Q: The target is a CENP-V/GFA domain-containing protein: MSTKTTSISGGCACGAIRYEAAAEPIVMLHCHCQDCQKASGGPFSSMVVVPAEAFTFAQGTPRYHASPSEAGGKTNRGFCPDCGTPLVIKPDAAPQIIALRTASLDDQSWFNQQIDVWTSDAHAWDKMDPALPKFEKYPPMG

The starting minibinder is: NRERRLRQLEILYEISARFNRTTAEYVASVLKKGDKDAEEKAEKARRANARIQAALRREIEKLQ

In silico complex, binder last:
Amino acid sequence: MSTKTTSISGGCACGAIRYEAAAEPIVMLHCHCQDCQKASGGPFSSMVVVPAEAFTFAQGTPRYHASPSEAGGKTNRGFCPDCGTPLVIKPDAAPQIIALRTASLDDQSWFNQQIDVWTSDAHAWDKMDPALPKFEKYPPMG
Amino acid sequence: NRERRLRQLEILYEISARFNRTTAEYVASVLKKGDKDAEEKAEKARRANARIQAALRREIEKLQ
Repeated sequence: MSTKTTSISGGCACGAIRYEAAAEPIVMLHCHCQDCQKASGGPFSSMVVVPAEAFTFAQGTPRYHASPSEAGGKTNRGFCPDCGTPLVIKPDAAPQIIALRTASLDDQSWFNQQIDVWTSDAHAWDKMDPALPKFEKYPPMG
Repeated sequence: NRERRLRQLEILYEISARFNRTTAEYVASVLKKGDKDAEEKAEKARRANARIQAALRREIEKLQ
């Protein structure tokens, strides 16, 4: 049965960085905070959250930019230093997870958004699905 | 729009359950390694998520 997403892979546009994750997604979300807007170049960042211990970089190493987080500590956004592709997000507040940028996945067709977070930063031109749960900031996750 | 709200709560309940399971596995791994900083953060996350999951279950029961 090929409906499970137990093998996830992706990488940057130039091929220098490759990653793999052997887990079902914990959550698939859009984050509308100002930092995620700047990191994506759009109205939000789209991401798939997986357990950190199921994730590995198979090739290459991203460069990270750290910014303060209201959840505590810093948010570490990994990107390819050669082509600029945003790849991962590692929150200090939740070291058990890593977020994979949806656009960096090899197969994006299975992505199915479940929630919107940080809608307090969203602009009017950011059109959202009204049927999905919305959070003004982060939902409590520890 | 009771049906829409129930569906939204069920989505959130499922997500919370997955986070709780992931956090529990992470705590177990950290305990074996002896990383005290990671252990404290993970235990905090476990307790917070358990409270959220219980609250979501109660809200779902009110609508059913």

Every structure and effect here is predicted, and none is measured. What does the binder replacement p.Ile52Phe do?

A: It brings a predicted gain and becomes the baseline. On helix 2, Ile52 touches target Pro140, while phenylalanine also reaches Phe135 and Met141. The larger ring probably covers this nonpolar patch better.

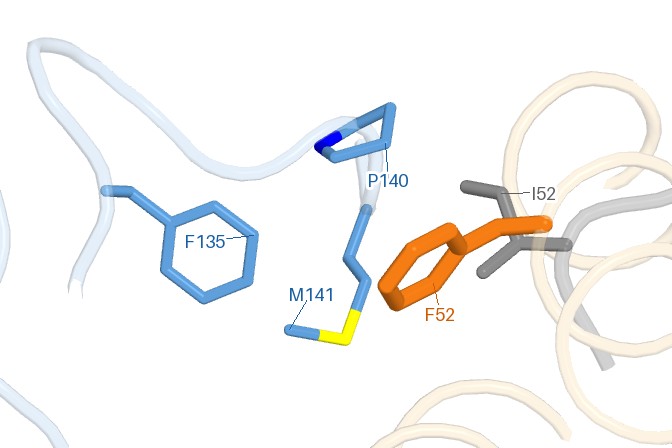
The p.Ile52Phe site, with the old side chain gray, the new one orange, and target Phe135, Pro140 and Met141 blue. Each close-up shows one of several predicted models, with close polar atoms joined by dashes; the discussion ignores those that don't recur across predictions.

Q: What about p.Glu10Arg?

A: Computed binding stays about level, so the baseline stands. Neither side chain at this helix 1 position keeps in contact with the target, which may explain why reversing the charge matters little.

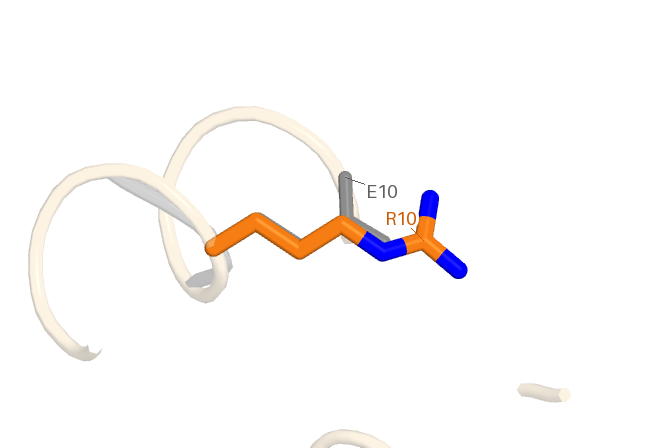
The p.Glu10Arg site, with no target residue near enough to show.

Q: And p.Arg18Ile?

A: This mutant is predicted to bind worse. Both residues lie against target Ile26 from helix 1, but arginine also hydrogen-bonds to the backbone of target Pro25. An isoleucine side chain cannot, which likely contributes.

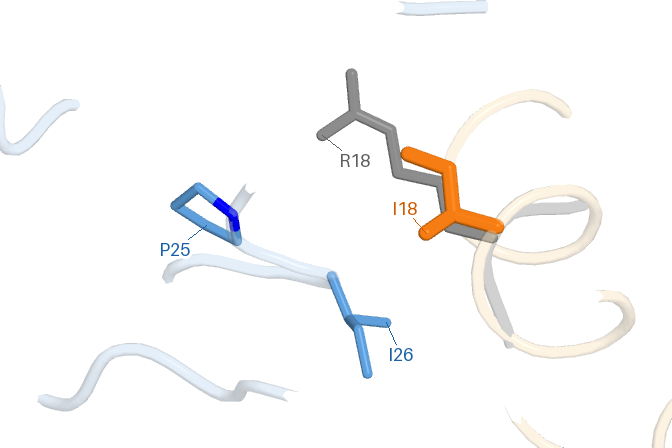
Replacement p.Arg18Ile beside target Pro25 and Ile26.

Q: How does p.Thr22Val/p.Lys41Asn fare?

A: Computed binding goes up sharply, and both replacements enter the baseline. On helix 1, Val22 keeps threonine's contacts with target Ile26, Pro51 and Gln96, and a methyl may suit that largely nonpolar site better than a hydroxyl. On helix 2, Asn41 only grazes target Pro95, where lysine rests against it. The binder repositions, and its Lys33 gains a salt bridge to target Glu53. Neither replacement can be credited alone.

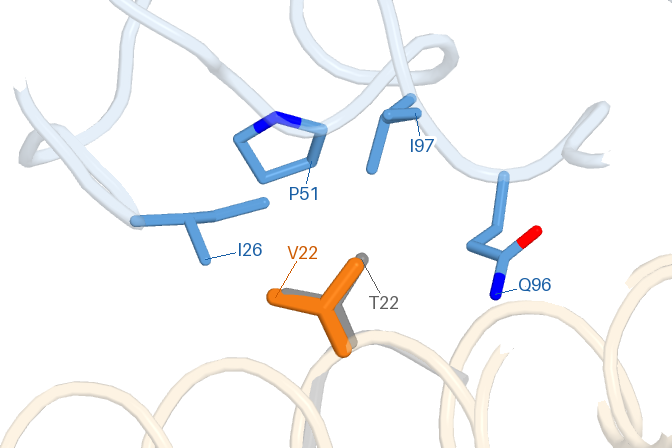
Replacement p.Thr22Val among target Ile26, Pro51, Gln96 and Ile97.

Q: What does p.Arg7Val do?

A: It is predicted to bind about as well, and is not kept. Arg7 on helix 1 merely brushes target Ala131, so valine seems to give up little by missing it.

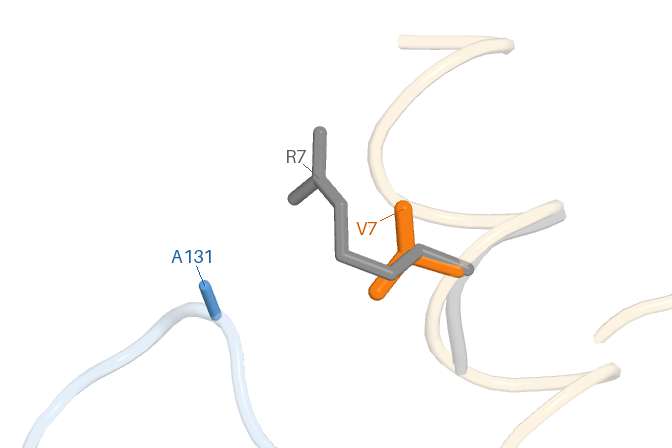
Replacement p.Arg7Val near target Ala131.

Q: And p.Tyr26Val/p.Glu59Arg?

A: That is a large predicted loss. Tyr26 on helix 1 spans target Glu53, Pro95 and Gln96, whereas the smaller valine reaches only Gln96. On helix 2, arginine loses Glu59's contact with target Phe135, and the binder moves. Either replacement could be responsible.

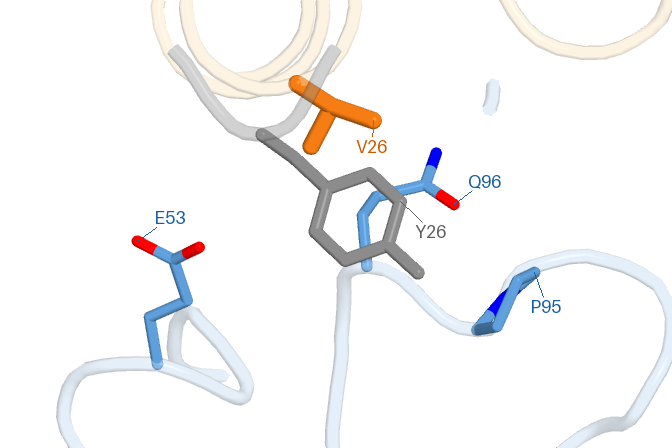
Replacement p.Tyr26Val with target Glu53, Pro95 and Gln96.

Q: What happens with p.Ile11Tyr/p.Ser29Lys?

A: These helix 1 replacements are expected to hurt badly. Tyrosine loses Ile11's contacts with target Gln114 and Pro133. Lysine turns Ser29's hydrogen bond to target Glu53 into a salt bridge, but binder Lys33 loses its own bridge, and binder Glu25 comes near the like-charged Glu53. The new bridge may simply displace the old one.

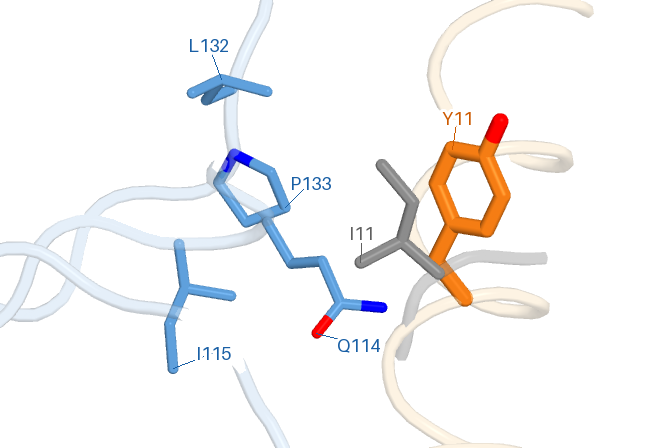
Replacement p.Ile11Tyr with target Gln114, Ile115, Leu132 and Pro133.

Q: What about p.Glu59Asp?

A: Computed binding goes down steeply. Aspartate keeps the charge but loses the contact with target Phe135, and the binder settles differently. Charge alone is apparently insufficient, and glutamate's extra reach may matter.

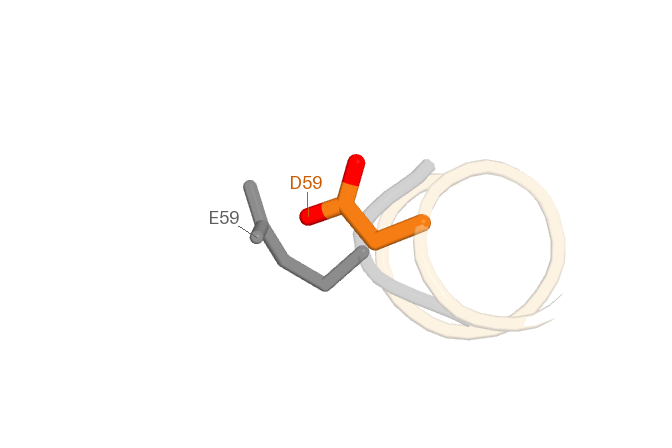
The p.Glu59Asp site, with the old binder overlaid on the new pose.

Q: And p.Glu59Arg by itself?

A: It is predicted to bind far worse. The contact with target Phe135 again disappears, and as the binder moves, its Arg18 loses a salt bridge to target Glu24. Since a shorter acid and a longer base both fall short, glutamate's combination of size and charge may be what fits.

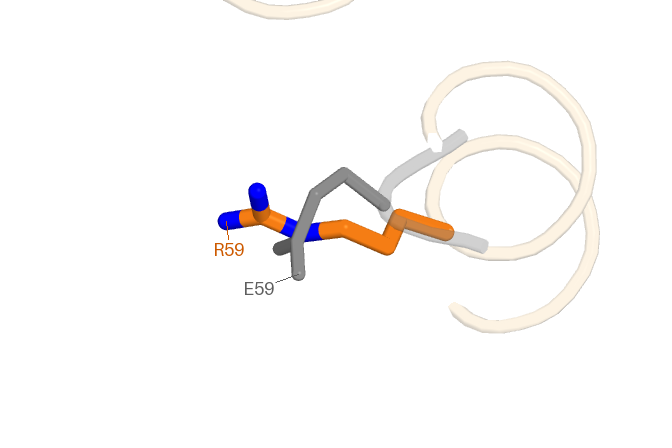
The p.Glu59Arg site, with the old binder superimposed on the new pose.

Q: How does p.Val30Asp/p.Arg51Val fare?

A: The predicted loss is large. Val30 on helix 1 only skims target Glu53, as Arg51 on helix 2 does target Ala71 and Ala93. Neither new residue holds a contact, and the binder shifts. Aspartate might repel Glu53, but such faint contacts do not explain the size of the loss.

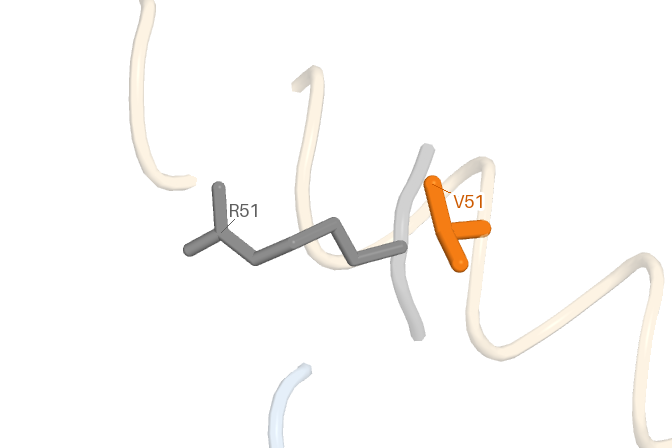
The p.Arg51Val site, with the old binder laid over the new pose.

Q: What does p.Ile11Phe/p.Ala55Leu do?

A: It is expected to hurt greatly. Phe11 keeps target Gln114 but loses Pro133. On helix 2, Ala55 nestles against target Phe135 and Tyr138, while leucine holds neither in the repositioned binder. Extra bulk at either site could be the cause.

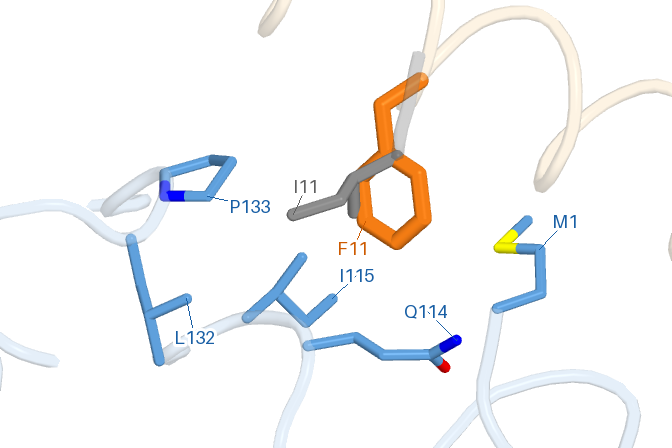
Replacement p.Ile11Phe with target Met1, Gln114, Ile115, Leu132 and Pro133.

Q: And p.Phe52Arg?

A: Computed binding goes far down. In the current baseline, Phe52 leans on target Pro139. Arginine instead meets target Pro140 and Met141, hydrogen-bonding to the Pro140 backbone. The binder moves, and its Tyr26, Ser29 and Lys33 all lose target Glu53, which probably outweighs the new bond.

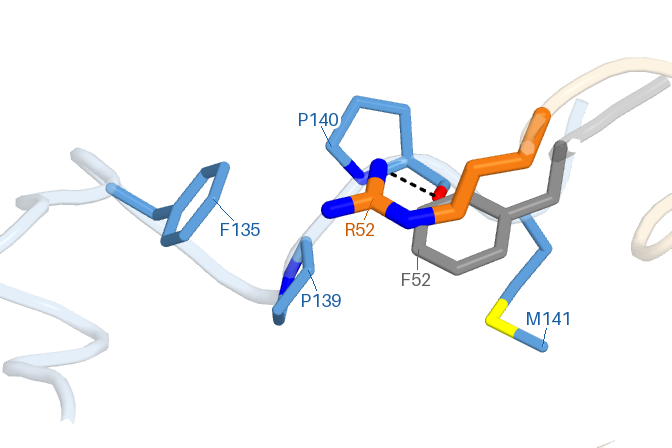
Replacement p.Phe52Arg with target Phe135, Pro139, Pro140 and Met141, the old binder overlaid on the new pose.

Q: What about p.Ala48Thr?

A: This mutant is predicted to bind much worse. Ala48 on helix 2 touches target Ala94, but threonine meets target Pro140 in an altered pose, and binder Tyr26 and Lys33 leave target Glu53. A branched side chain may not fit where alanine sits.

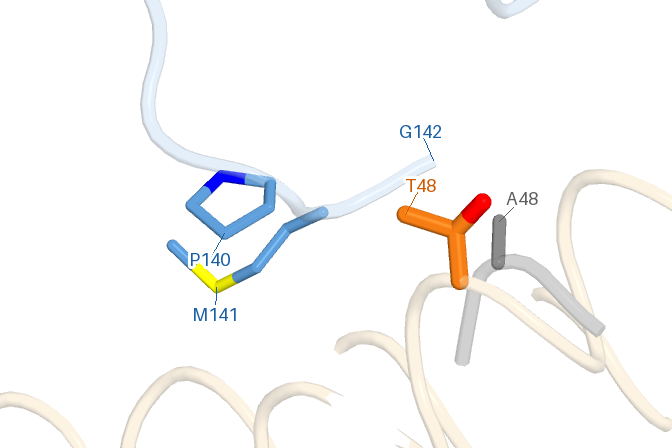
Replacement p.Ala48Thr with target Pro140, Met141 and Gly142, the old binder superimposed on the new pose.

Q: What happens with p.Leu56Ile?

A: A large predicted loss follows. Leu56 on helix 2 rests on target Phe135, and isoleucine loses that contact as the binder shifts. The two are equal in size and both nonpolar, so the position of the branch seems to matter.

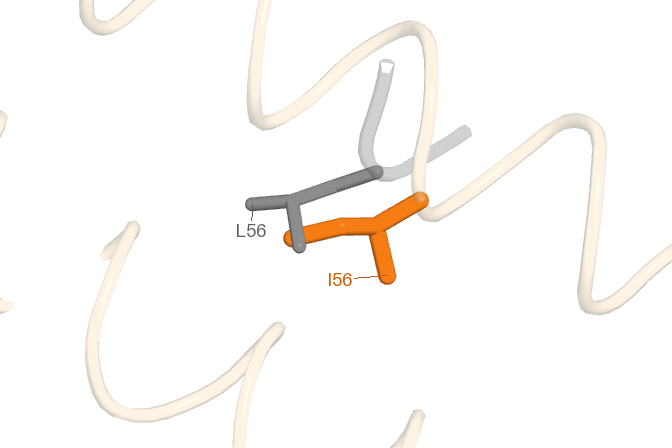
The p.Leu56Ile site, with the old binder laid over the new pose.

Q: And p.Tyr26Ile?

A: It is expected to hurt severely. Like valine, isoleucine keeps target Gln96 but misses Glu53 and Pro95. Binder Ser29 and Lys33 also lose Glu53, suggesting that the long aromatic side chain supports the neighboring polar contacts.

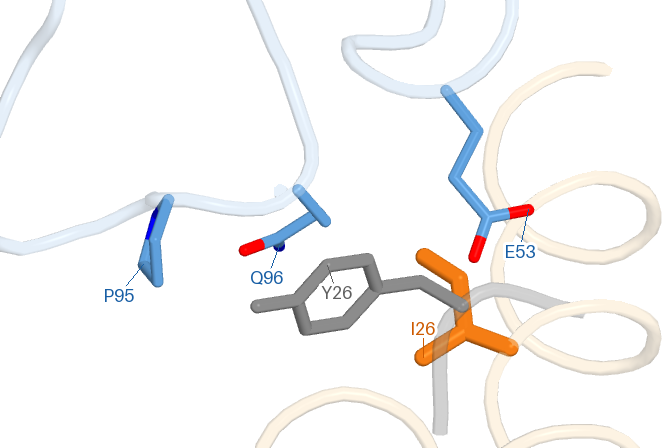
Replacement p.Tyr26Ile beside target Glu53, Pro95 and Gln96.

Q: How does p.Arg4Phe/p.Ala55Met fare?

A: Computed binding goes down heavily. Phe4 on helix 1 touches target Ala131 just as arginine does, while Met55 loses alanine's contacts with target Phe135 and Tyr138, and the binder moves. That points toward position 55 without isolating it.

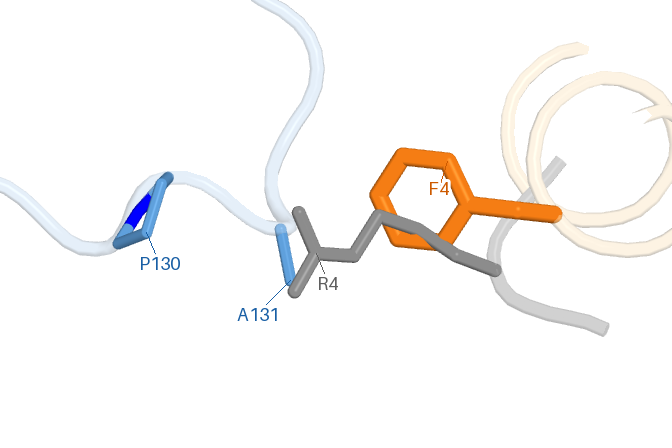
Replacement p.Arg4Phe near target Pro130 and Ala131.

Q: And p.Ala55Met by itself?

A: It too is predicted to bind far worse. Position 55 again loses target Phe135 and Tyr138 in a shifted pose, so this replacement is enough for a large loss. Together with the leucine mutant, it suggests there is room only for a small residue.

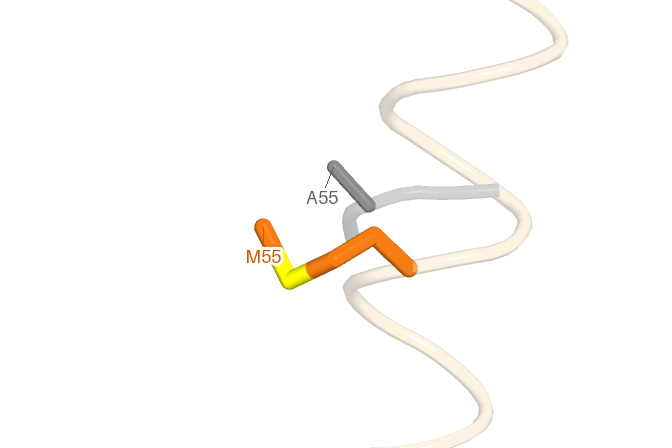
The p.Ala55Met site, with the old binder overlaid on the new pose.

Q: Which design comes out best?

A: The baseline carrying p.Thr22Val/p.Lys41Asn/p.Ile52Phe, which is predicted to bind far better than the start and has a confidently modelled interface. Its sequence is: NRERRLRQLEILYEISARFNRVTAEYVASVLKKGDKDAEENAEKARRANARFQAALRREIEKLQ

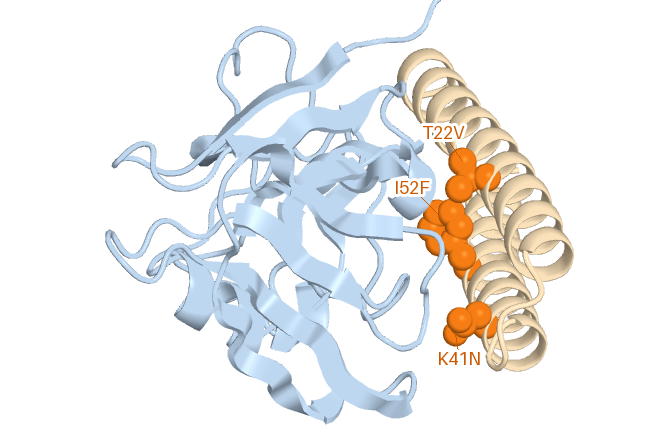
The final complex, with the target pale blue, the binder pale orange, and side chains that differ from the start as orange spheres.

Q: What does this target want from a binder?

A: On helix 1, the predictions favor a nonpolar stripe of Ile11, Leu12, Ile15, Phe19 and Val22, running from target Pro133 and Phe135 to Ile26 and Pro51. Polar contacts flank it: binder Arg18 reaches target Glu24 and Pro25, while binder Ser29 and Lys33 engage target Glu53, alongside the binder's aromatic Tyr26.

On helix 2, they favor an aromatic ring at 52, small alanines at 48 and 55, and Leu56 and Glu59 against target Phe135. They disfavor bulk at 48 or 55, smaller branched residues at 26, isoleucine at 18, arginine at 52 or 59, and even conservative replacements at 56 and 59. Most large predicted losses come with the whole binder moving, so the predictions favor side chains that preserve the fit of both helices together.